# Fitting a minibinder to an HPF/RaiA protein

A phenylalanine on one of the target's helices sits at the heart of this site, ringed by side chains of the starting binder. The target is an HPF/RaiA family ribosome-associated protein from Alphaproteobacteria, possibly a single domain of it, and the binder has 72 residues. No binder here has been made or tested: structures and outcomes alike are computed.

Target: METEPHIVFEGLDPSEFLQSRIRSEIEKLERFFGRLTSARVVLSKPHKRRQHGDLYAISVHLAMPDGREVHVTRNPPTDHAHEDAHVALRDAFAAARRKLQDEARKMRGDVKPHETAPEALVSAIVAEQDYGFLESADGREIYFHKNSVANGGFAKLAVGARVTYSETLGEKGPQATFVRPL

Starting binder: GEEEEEEEAEFDEEAFRELAIIFMDFYDQYREVGEDDNEELVEAFRAQYGDQYGDELLSEVIEDVLEFLKDQ

The predicted pose of the binder on its target:
């Protein structure tokens, strides 16, 4: 982190444990997504509420090195956890992680996971070595491993089967994941 | 030869991050299709990337990412 995280508490006392948790969560994100240029976390508890059911509101704003921003706002939901701020922070940072993954995937140019996944035909099965190849609509041959087939369905695949798949970019070229028979 | 200080700690960070994001994508995709078995996920990841990145780095990625995600 090029700058200190900005951690703000509204409607509750600052907590060393919560600050340490927030800094730890930010450091974990930076471990996986690279250094963030800034981070701002606002943790609020509505102190005007008369009900015990008031939950924490959380805002997480992260700035990425390329100038993109990821922000998560969690209003007090009907969270069944009854948890304090720790659970709310967990949920907020899980959402922030998923948004950072999405931005990182866009930066790499990887194929987005959409409901309209590309279709291919199984062109070869090498059952004794647990892999096969797909032929994409544009004629490319794409490697897949048995473990990339949904629900352990590799043994049921046959050459000529239609599948959907996700394409992942590896160092040695594209490979298929999440192969699902149609 | 002379004693060499390897750059393992520093170059590990970039390769580690690339692999970590890829593994998180594997993880999320496995969860979306209803798979909760981390062994299958890990085996698919190792099968796909094991020749490219070396076993030690993959193990670090898998361990750290799973630890990071287990509370999510």
């Amino acid at each position: 982190m090029e700058t200190e995280p900005h951690i703000v508490f509204e409607g509750l006392d600052p907590s060393e444990f919560l600050q340490s948790r927030i800094r730890s969560e930010i450091e974990k994100l930076e471990r996986f997504f690279g250094r963030l240029t800034s981070a701002r976390v606002v943790l609020s508890k509505p102190h005007k509420r008369r009900q015990h059911g008031d939950l924490y509101a959380i805002s997480v704003h992260l700035a990425m090195p390329d100038g993109r921003e990821v922000h998560v706002t969690r209003n007090p939901p009907t969270d069944h956890a009854h948890e304090d701020a720790h659970v709310a922070l967990r949920d907020a940072f899980a959402a922030a992680r998923r948004k950072l993954q999405d931005e990182a995937r866009k930066m790499r140019g990887d194929v987005k996971p959409h409901e309209t996944a590309p279709e291919a035909l199984v062109s070869a099965i090498v059952a004794e070595q647990d892999y096969g190849f797909l032929e994409s609509a544009d004629g490319r041959e794409i490697y897949f491993h048995k473990n990339s087939v949904a629900n352990g369905g590799f043994a049921k695949l046959a050459v000529g089967a239609r599948v959907t798949y996700s394409e992942t970019l590896g160092e040695k070229g594209p490979q298929a994941t999440f192969v699902r028979p149609l | 030869g002379e004693e060499e200080e390897e750059e393992e700690a520093e170059f590990d960070e970039e390769a580690f991050r690339e692999l970590a994001i890829i593994f998180m994508d594997f993880y999320d995709q496995y969860r979306e299709v209803g798979e909760d078995d981390n062994e299958e996920l890990v085996e698919a990841f190792r099968a796909q990337y094991g020749d490219q990145y070396g076993d030690e780095l993959l193990s670090e990625v898998i361990e750290d990412v799973l630890e990071f995600l287990k509370d999510q």

Each round makes swaps in the running best and is compared with it. Swapped residues always belong to the binder.

## Round 1: Met24Gln, Ala44Glu, Gln52Asn

Problem: Met24 lies against target Phe32, Phe33 and Arg97, Ala44 meets target Asn147, and Gln52 meets target Lys172. Would these swaps disrupt predicted binding?

Solution: Yes, it weakens, and the starting design stays. The binder shifts, Gln24 hydrogen-bonds to target Arg97 but leaves both rings, and Glu44 and Asn52 find no steady partner. Lost nonpolar packing is a likely cost.

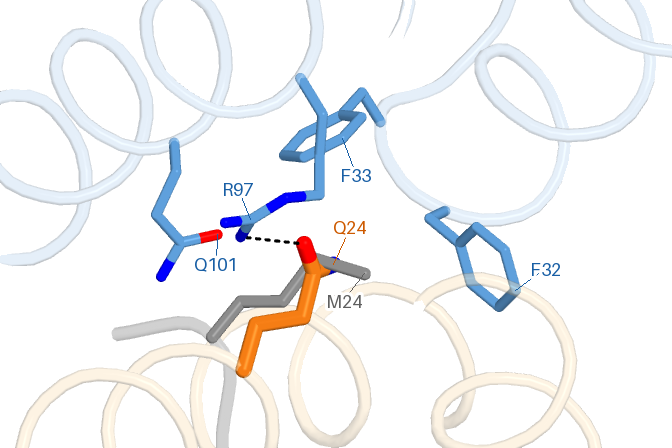
Met24Gln beside target Phe32, Phe33, Arg97 and Gln101, with the old side chain gray, the new one orange and the target blue. Throughout, dashed lines are the polar contacts of just the one model drawn; the text counts only contacts that most of the models share.

## Round 2: Asp28Trp, Glu40Gln, Leu69Phe

Problem: Asp28 salt-bridges target Arg97 and hydrogen-bonds to target Gln101. Leu69 also touches that arginine, while Glu40 has no steady contact. Is predicted binding stronger or weaker?

Solution: Much weaker, so the swaps are dropped. No reliable bound arrangement emerges. Losing a charge partner and adding bulk around target Arg97 may be responsible.

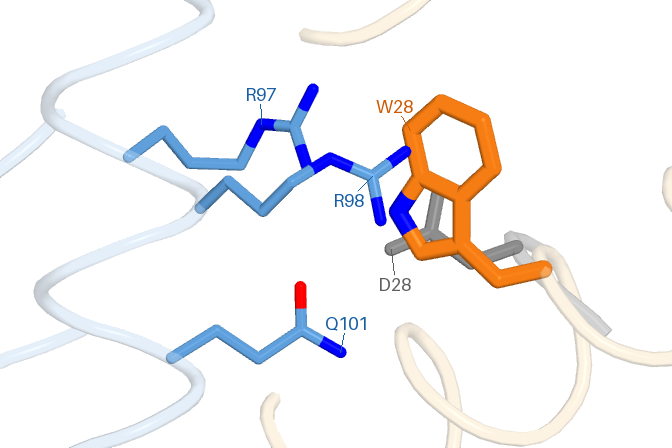
Asp28Trp near target Arg97, Arg98 and Gln101.

## Round 3: Ala44Met, Asp64Glu

Problem: Ala44 touches target Asn147, and Asp64 salt-bridges target Arg31 and touches target Phe32. Do the swaps raise, lower or preserve predicted binding?

Solution: They raise it, giving a new running best. Glu64 keeps both contacts, and Met44 reaches target Ser148, Ala150 and Phe178. The binder shifts, bringing its Phe26 against target Phe178 and its Gln29 to target Ser166 and Thr177. Broader coverage of these strands plausibly helps, though neither swap is isolated.

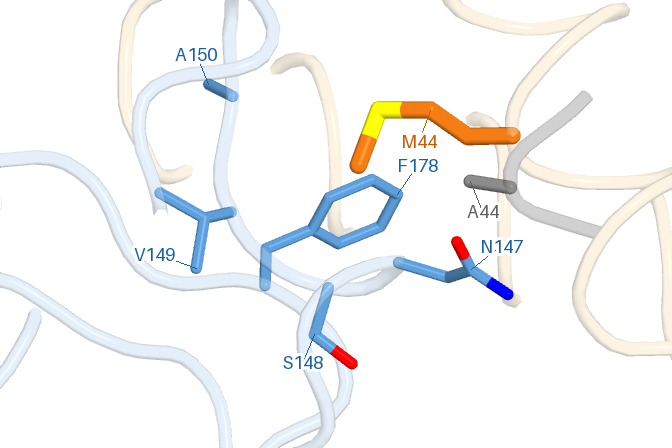
Ala44Met beside target Asn147, Ser148, Ala150 and Phe178.

## Round 4: Arg17Gln, Glu32Ala, Glu35Ile

Problem: Arg17 lies along target Arg31 through Gly34, Glu32 grazes target Ala117, and Glu35 touches target Ala150 and Arg180. Are the swaps predicted to harm or help the complex?

Solution: Neither, and the running best stays. Gln17 keeps only target Phe32, Ala32 grazes target Glu115, and Ile35 meets target Phe178 and Arg180. Binder Phe26 and Gln29 leave target Phe178, so gains and losses may cancel.

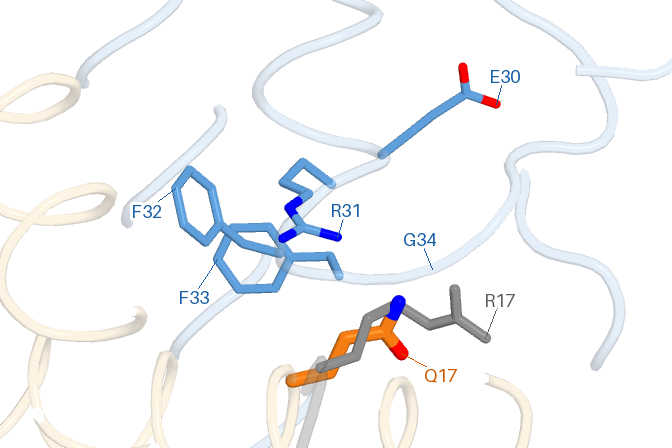
Arg17Gln beside target Arg31, Phe32, Phe33 and Gly34.

## Round 5: Phe16His, Met24Leu, Glu40Gln

Problem: Phe16 rests on target Arg31 and Phe32. Met24 now spans target Phe32, Phe33, Arg97 and Gln101, and Glu40 meets target Ala150 and Asn151. Would the swaps disrupt modelled binding?

Solution: Yes, severely, and they are discarded. His16 hydrogen-bonds to target Arg31 but leaves target Phe32, Leu24 reaches only the two phenylalanines, and Gln40 stays near its old partners. Thinner packing around the rings is the likely problem.

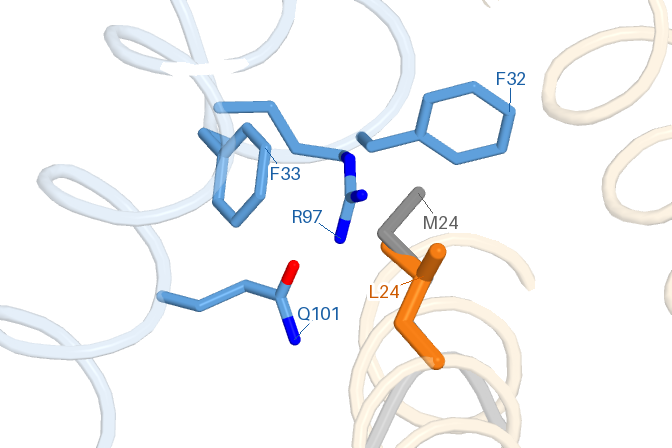
Met24Leu beside target Phe32, Phe33, Arg97 and Gln101.

## Round 6: Arg17Asp, Ile21Trp, Asp25Gln

Problem: Arg17 follows target Arg31 through Gly34, and Ile21 touches target Phe33 and Ala104. Asp25 bonds with target Gln101, Arg105 and Arg108. Should the model show stronger or weaker binding?

Solution: Far weaker, leaving the running best unchanged. The binder has no trustworthy placement. Neutral Gln25 cannot form salt bridges, and Trp21 may be too large.

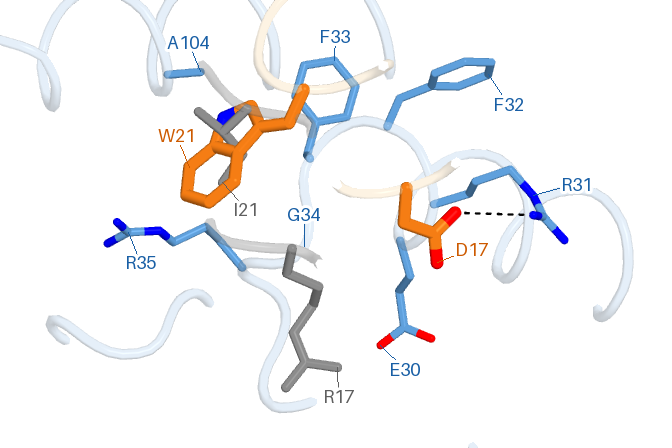
Ile21Trp and Arg17Asp near target Arg31, Phe32, Phe33 and Ala104.

## Round 7: Arg17Gln, Leu19Ala, Phe68Tyr

Problem: Arg17 runs along target Arg31 through Gly34, Leu19 has no steady partner, and Phe68 touches target Lys28, Phe32 and Arg97. Does expected binding rise, fall or hold?

Solution: It rises, and all three carry forward. Gln17 touches only target Phe32, Ala19 remains unpartnered, and Tyr68 keeps the same neighbors. These contacts do not explain the gain.

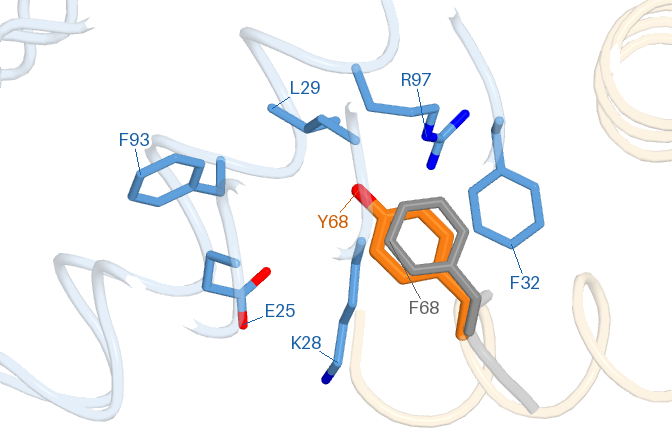
Phe68Tyr beside target Lys28, Phe32 and Arg97.

## Round 8: Met24Ile, Phe26Ser, Tyr30Leu

Problem: Met24 spans target Phe32, Phe33, Arg97 and Gln101. Phe26 and Tyr30 both touch target Phe178, with Phe26 also meeting target Thr177. Is the change harmful or helpful in the model?

Solution: Very harmful, so it is dropped. Ile24 loses target Phe33 and Arg97, and Ser26 loses steady contact, although Leu30 retains target Phe178. Both aromatic patches probably suffer from reduced coverage.

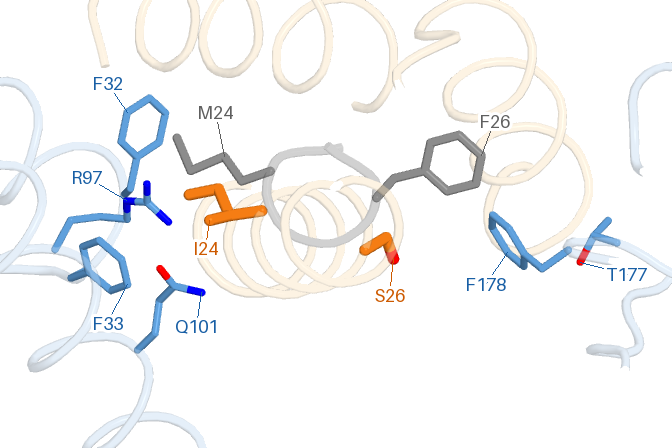
Met24Ile and Phe26Ser near target Phe32, Phe33, Arg97, Thr177 and Phe178.

## Round 9: Ile21Val, Glu43Arg

Problem: Ile21 sits against target Phe33 and Ala104, and Glu43 has no steady contact. Would this pair disrupt computed binding?

Solution: No, it looks undisturbed, and the running best stays. Val21 keeps both partners and Arg43 finds none, suggesting that valine is large enough here.

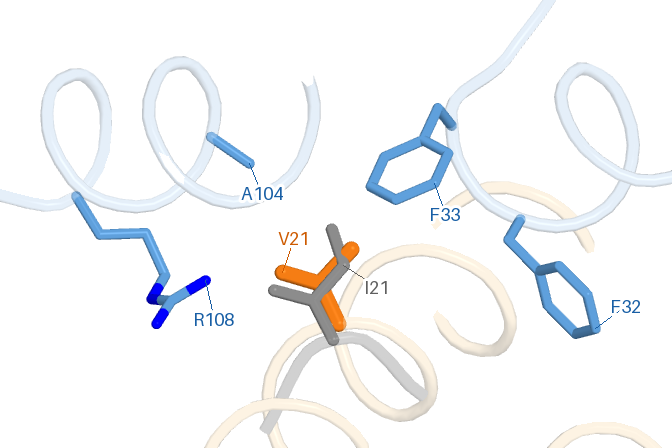
Ile21Val beside target Phe33 and Ala104.

## Round 10: Glu18Phe, Asp28Glu, Val65Arg

Problem: Glu18 brushes target Arg108, Asp28 bonds with target Arg97 and Gln101, and Val65 touches target Phe32. Which fits the predicted binding, stronger or weaker?

Solution: Much weaker, and nothing is kept. The model settles on no convincing complex. A long, charged Arg65 may suit the ring poorly, but the other swaps could also contribute.

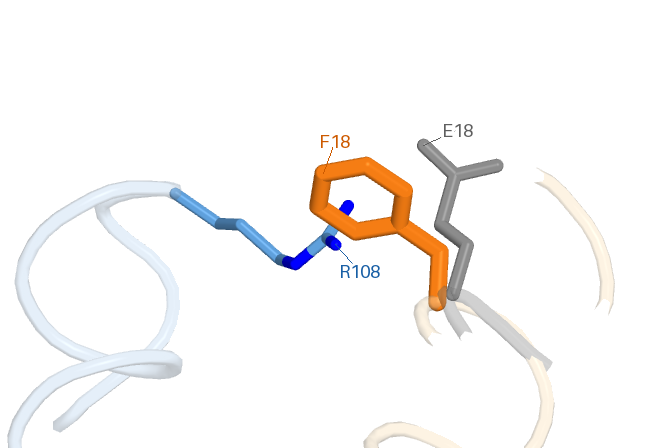
Glu18Phe near target Arg108, with the variant laid onto the earlier design's pose.

## Round 11: Met24Tyr, Tyr49Asn

Problem: Met24 contacts target Phe32, Phe33, Arg97 and Gln101, while Tyr49 skims target Thr168 and Thr177. Do these swaps raise, lower or preserve modelled binding?

Solution: They lower it sharply and are discarded. Tyr24 keeps the same neighbors, Asn49 has no steady partner, and binder Asp28 loses its salt bridge to target Arg97. A rigid ring may fit less well than flexible methionine.

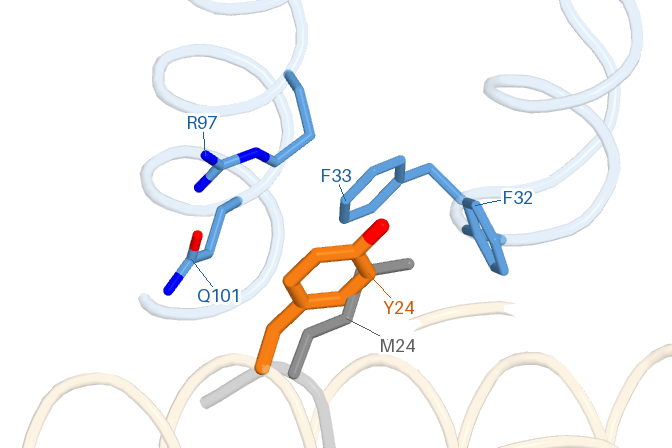
Met24Tyr beside target Phe32, Phe33, Arg97 and Gln101.

## Round 12: Glu13Pro, Ile21Val, Glu35Leu

Problem: Glu13 has no steady contact, Ile21 touches target Phe33 and Ala104, and Glu35 salt-bridges target Arg180. Are the swaps expected to harm or help the complex?

Solution: They help, making a new running best. Pro13 remains unpartnered, Val21 keeps its contacts, and Leu35 lies against target Ala150 and Arg180. Since Ile21Val was part of a neutral pair in round 9, leucine's packing or proline's stiffening of the binder seems the likelier cause.

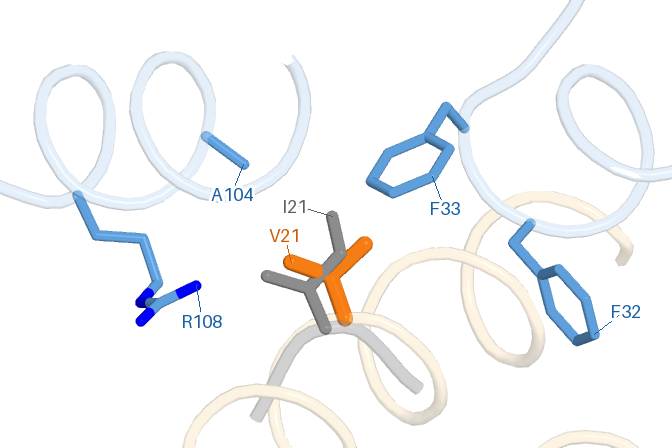
Ile21Val next to target Phe33 and Ala104.

## Round 13: Val21Met, Gln48Tyr

Problem: Val21 touches target Phe33 and Ala104, and Gln48 hydrogen-bonds to the target backbone at Asn147 and Thr177. Would the swaps disrupt predicted binding?

Solution: Yes, greatly, so the running best stands. Met21 keeps its partners, but Tyr48 trades the backbone bonds for a bond to target Ser148 and contact with target Thr177. Binder Gln29 also loses its bond to that threonine. Tyrosine probably cannot reproduce the amide's bonding geometry.

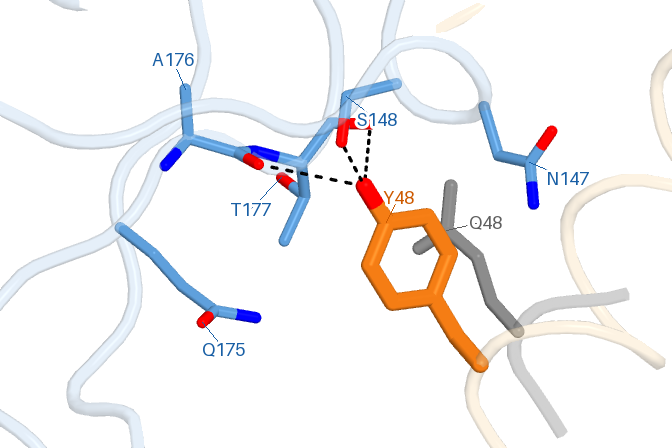
Gln48Tyr beside target Asn147, Ser148 and Thr177.

## Round 14: Gln17Leu, Tyr30Phe, Glu64Asp

Problem: Gln17 touches target Phe32, Tyr30 touches target Phe178, and Glu64 salt-bridges target Arg31 beside Phe32. Is computed binding stronger or weaker?

Solution: Weaker, and the swaps are dropped. Leu17 adds target Gly34 and Phe30 keeps its partner, but Asp64 loses the salt bridge. Aspartate made that bridge in the starting design, so its shorter reach may matter only in the shifted arrangement.

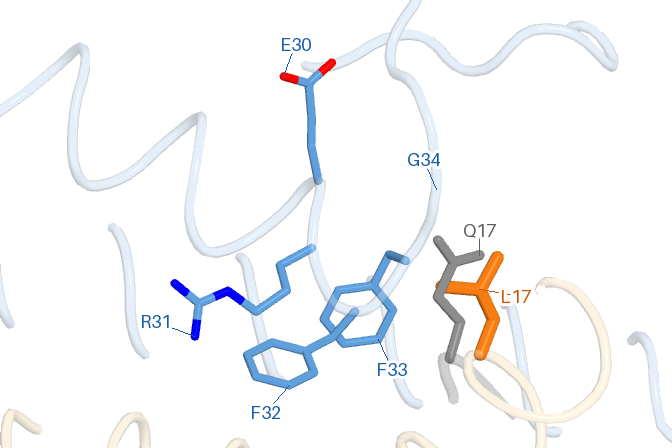
Gln17Leu beside target Phe32 and Gly34.

## Round 15: Met24Phe, Phe26Met

Problem: Met24 spans target Phe32, Phe33, Arg97 and Gln101, and Phe26 covers target Thr177 and Phe178. Does predicted binding rise, fall or hold?

Solution: It falls, and the running best stays. Phe24 keeps its neighbors, but Met26 holds only target Phe178. Binder Gln29, Val33 and Met44 also lose contacts nearby, suggesting a looser fit along the strands.

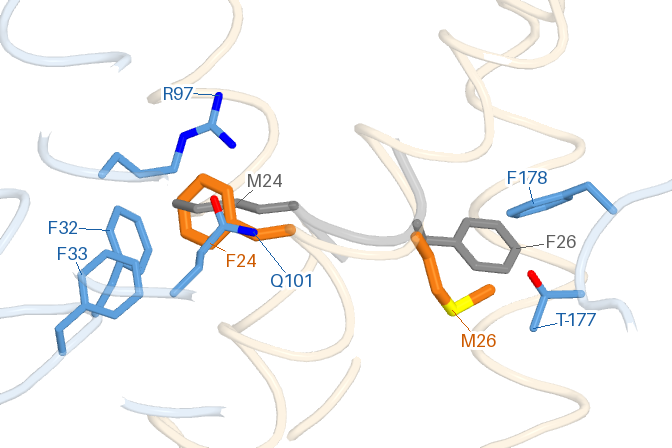
Met24Phe and Phe26Met near target Phe32, Phe33, Arg97, Thr177 and Phe178.

## What the target wants

The best design comes from round 12 and includes the swaps from rounds 3 and 7. It is predicted to bind far better than the start, with a confidently modelled interface.

Final binder: GEEEEEEEAEFDPEAFQEAAVIFMDFYDQYREVGLDDNEELVEMFRAQYGDQYGDELLSEVIEEVLEYLKDQ

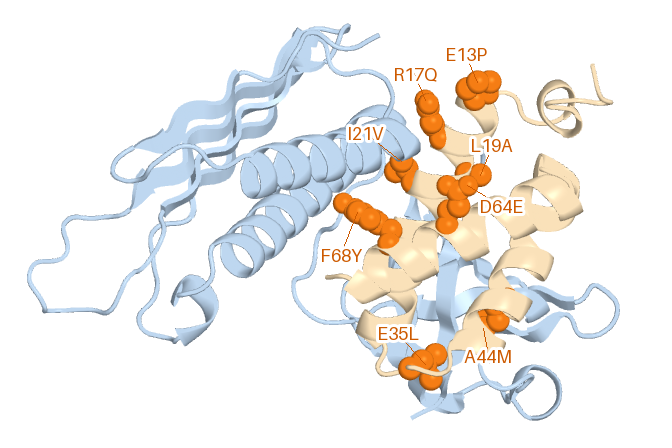
The final complex, with the target pale blue, the binder pale orange and side chains that differ from the start shown as orange spheres.

The predictions favor covering two aromatic patches, though grouped swaps leave individual preferences uncertain. Around target Phe32 and Phe33, they favor largely nonpolar packing from binder Phe16, Ala20, Val21, Met24, Val65 and Tyr68. Every variant replacing Met24 fares worse. Around target Phe178 and Ala150, they favor aromatic binder Phe26 and Tyr30 with aliphatic Val33, Leu35 and Met44.

At the edges, the predictions favor binder acids at 25, facing target Arg105 and Arg108, at 28, facing target Gln101, and at 64, facing target Arg31. Binder Gln29 and Gln48 supply hydrogen bonds around target Thr177 and Asn147. They disfavor variants that put polar groups in place of ring packing, enlarge binder position 21, remove the acids at 25 or 28, or replace Gln48 with a bulky ring.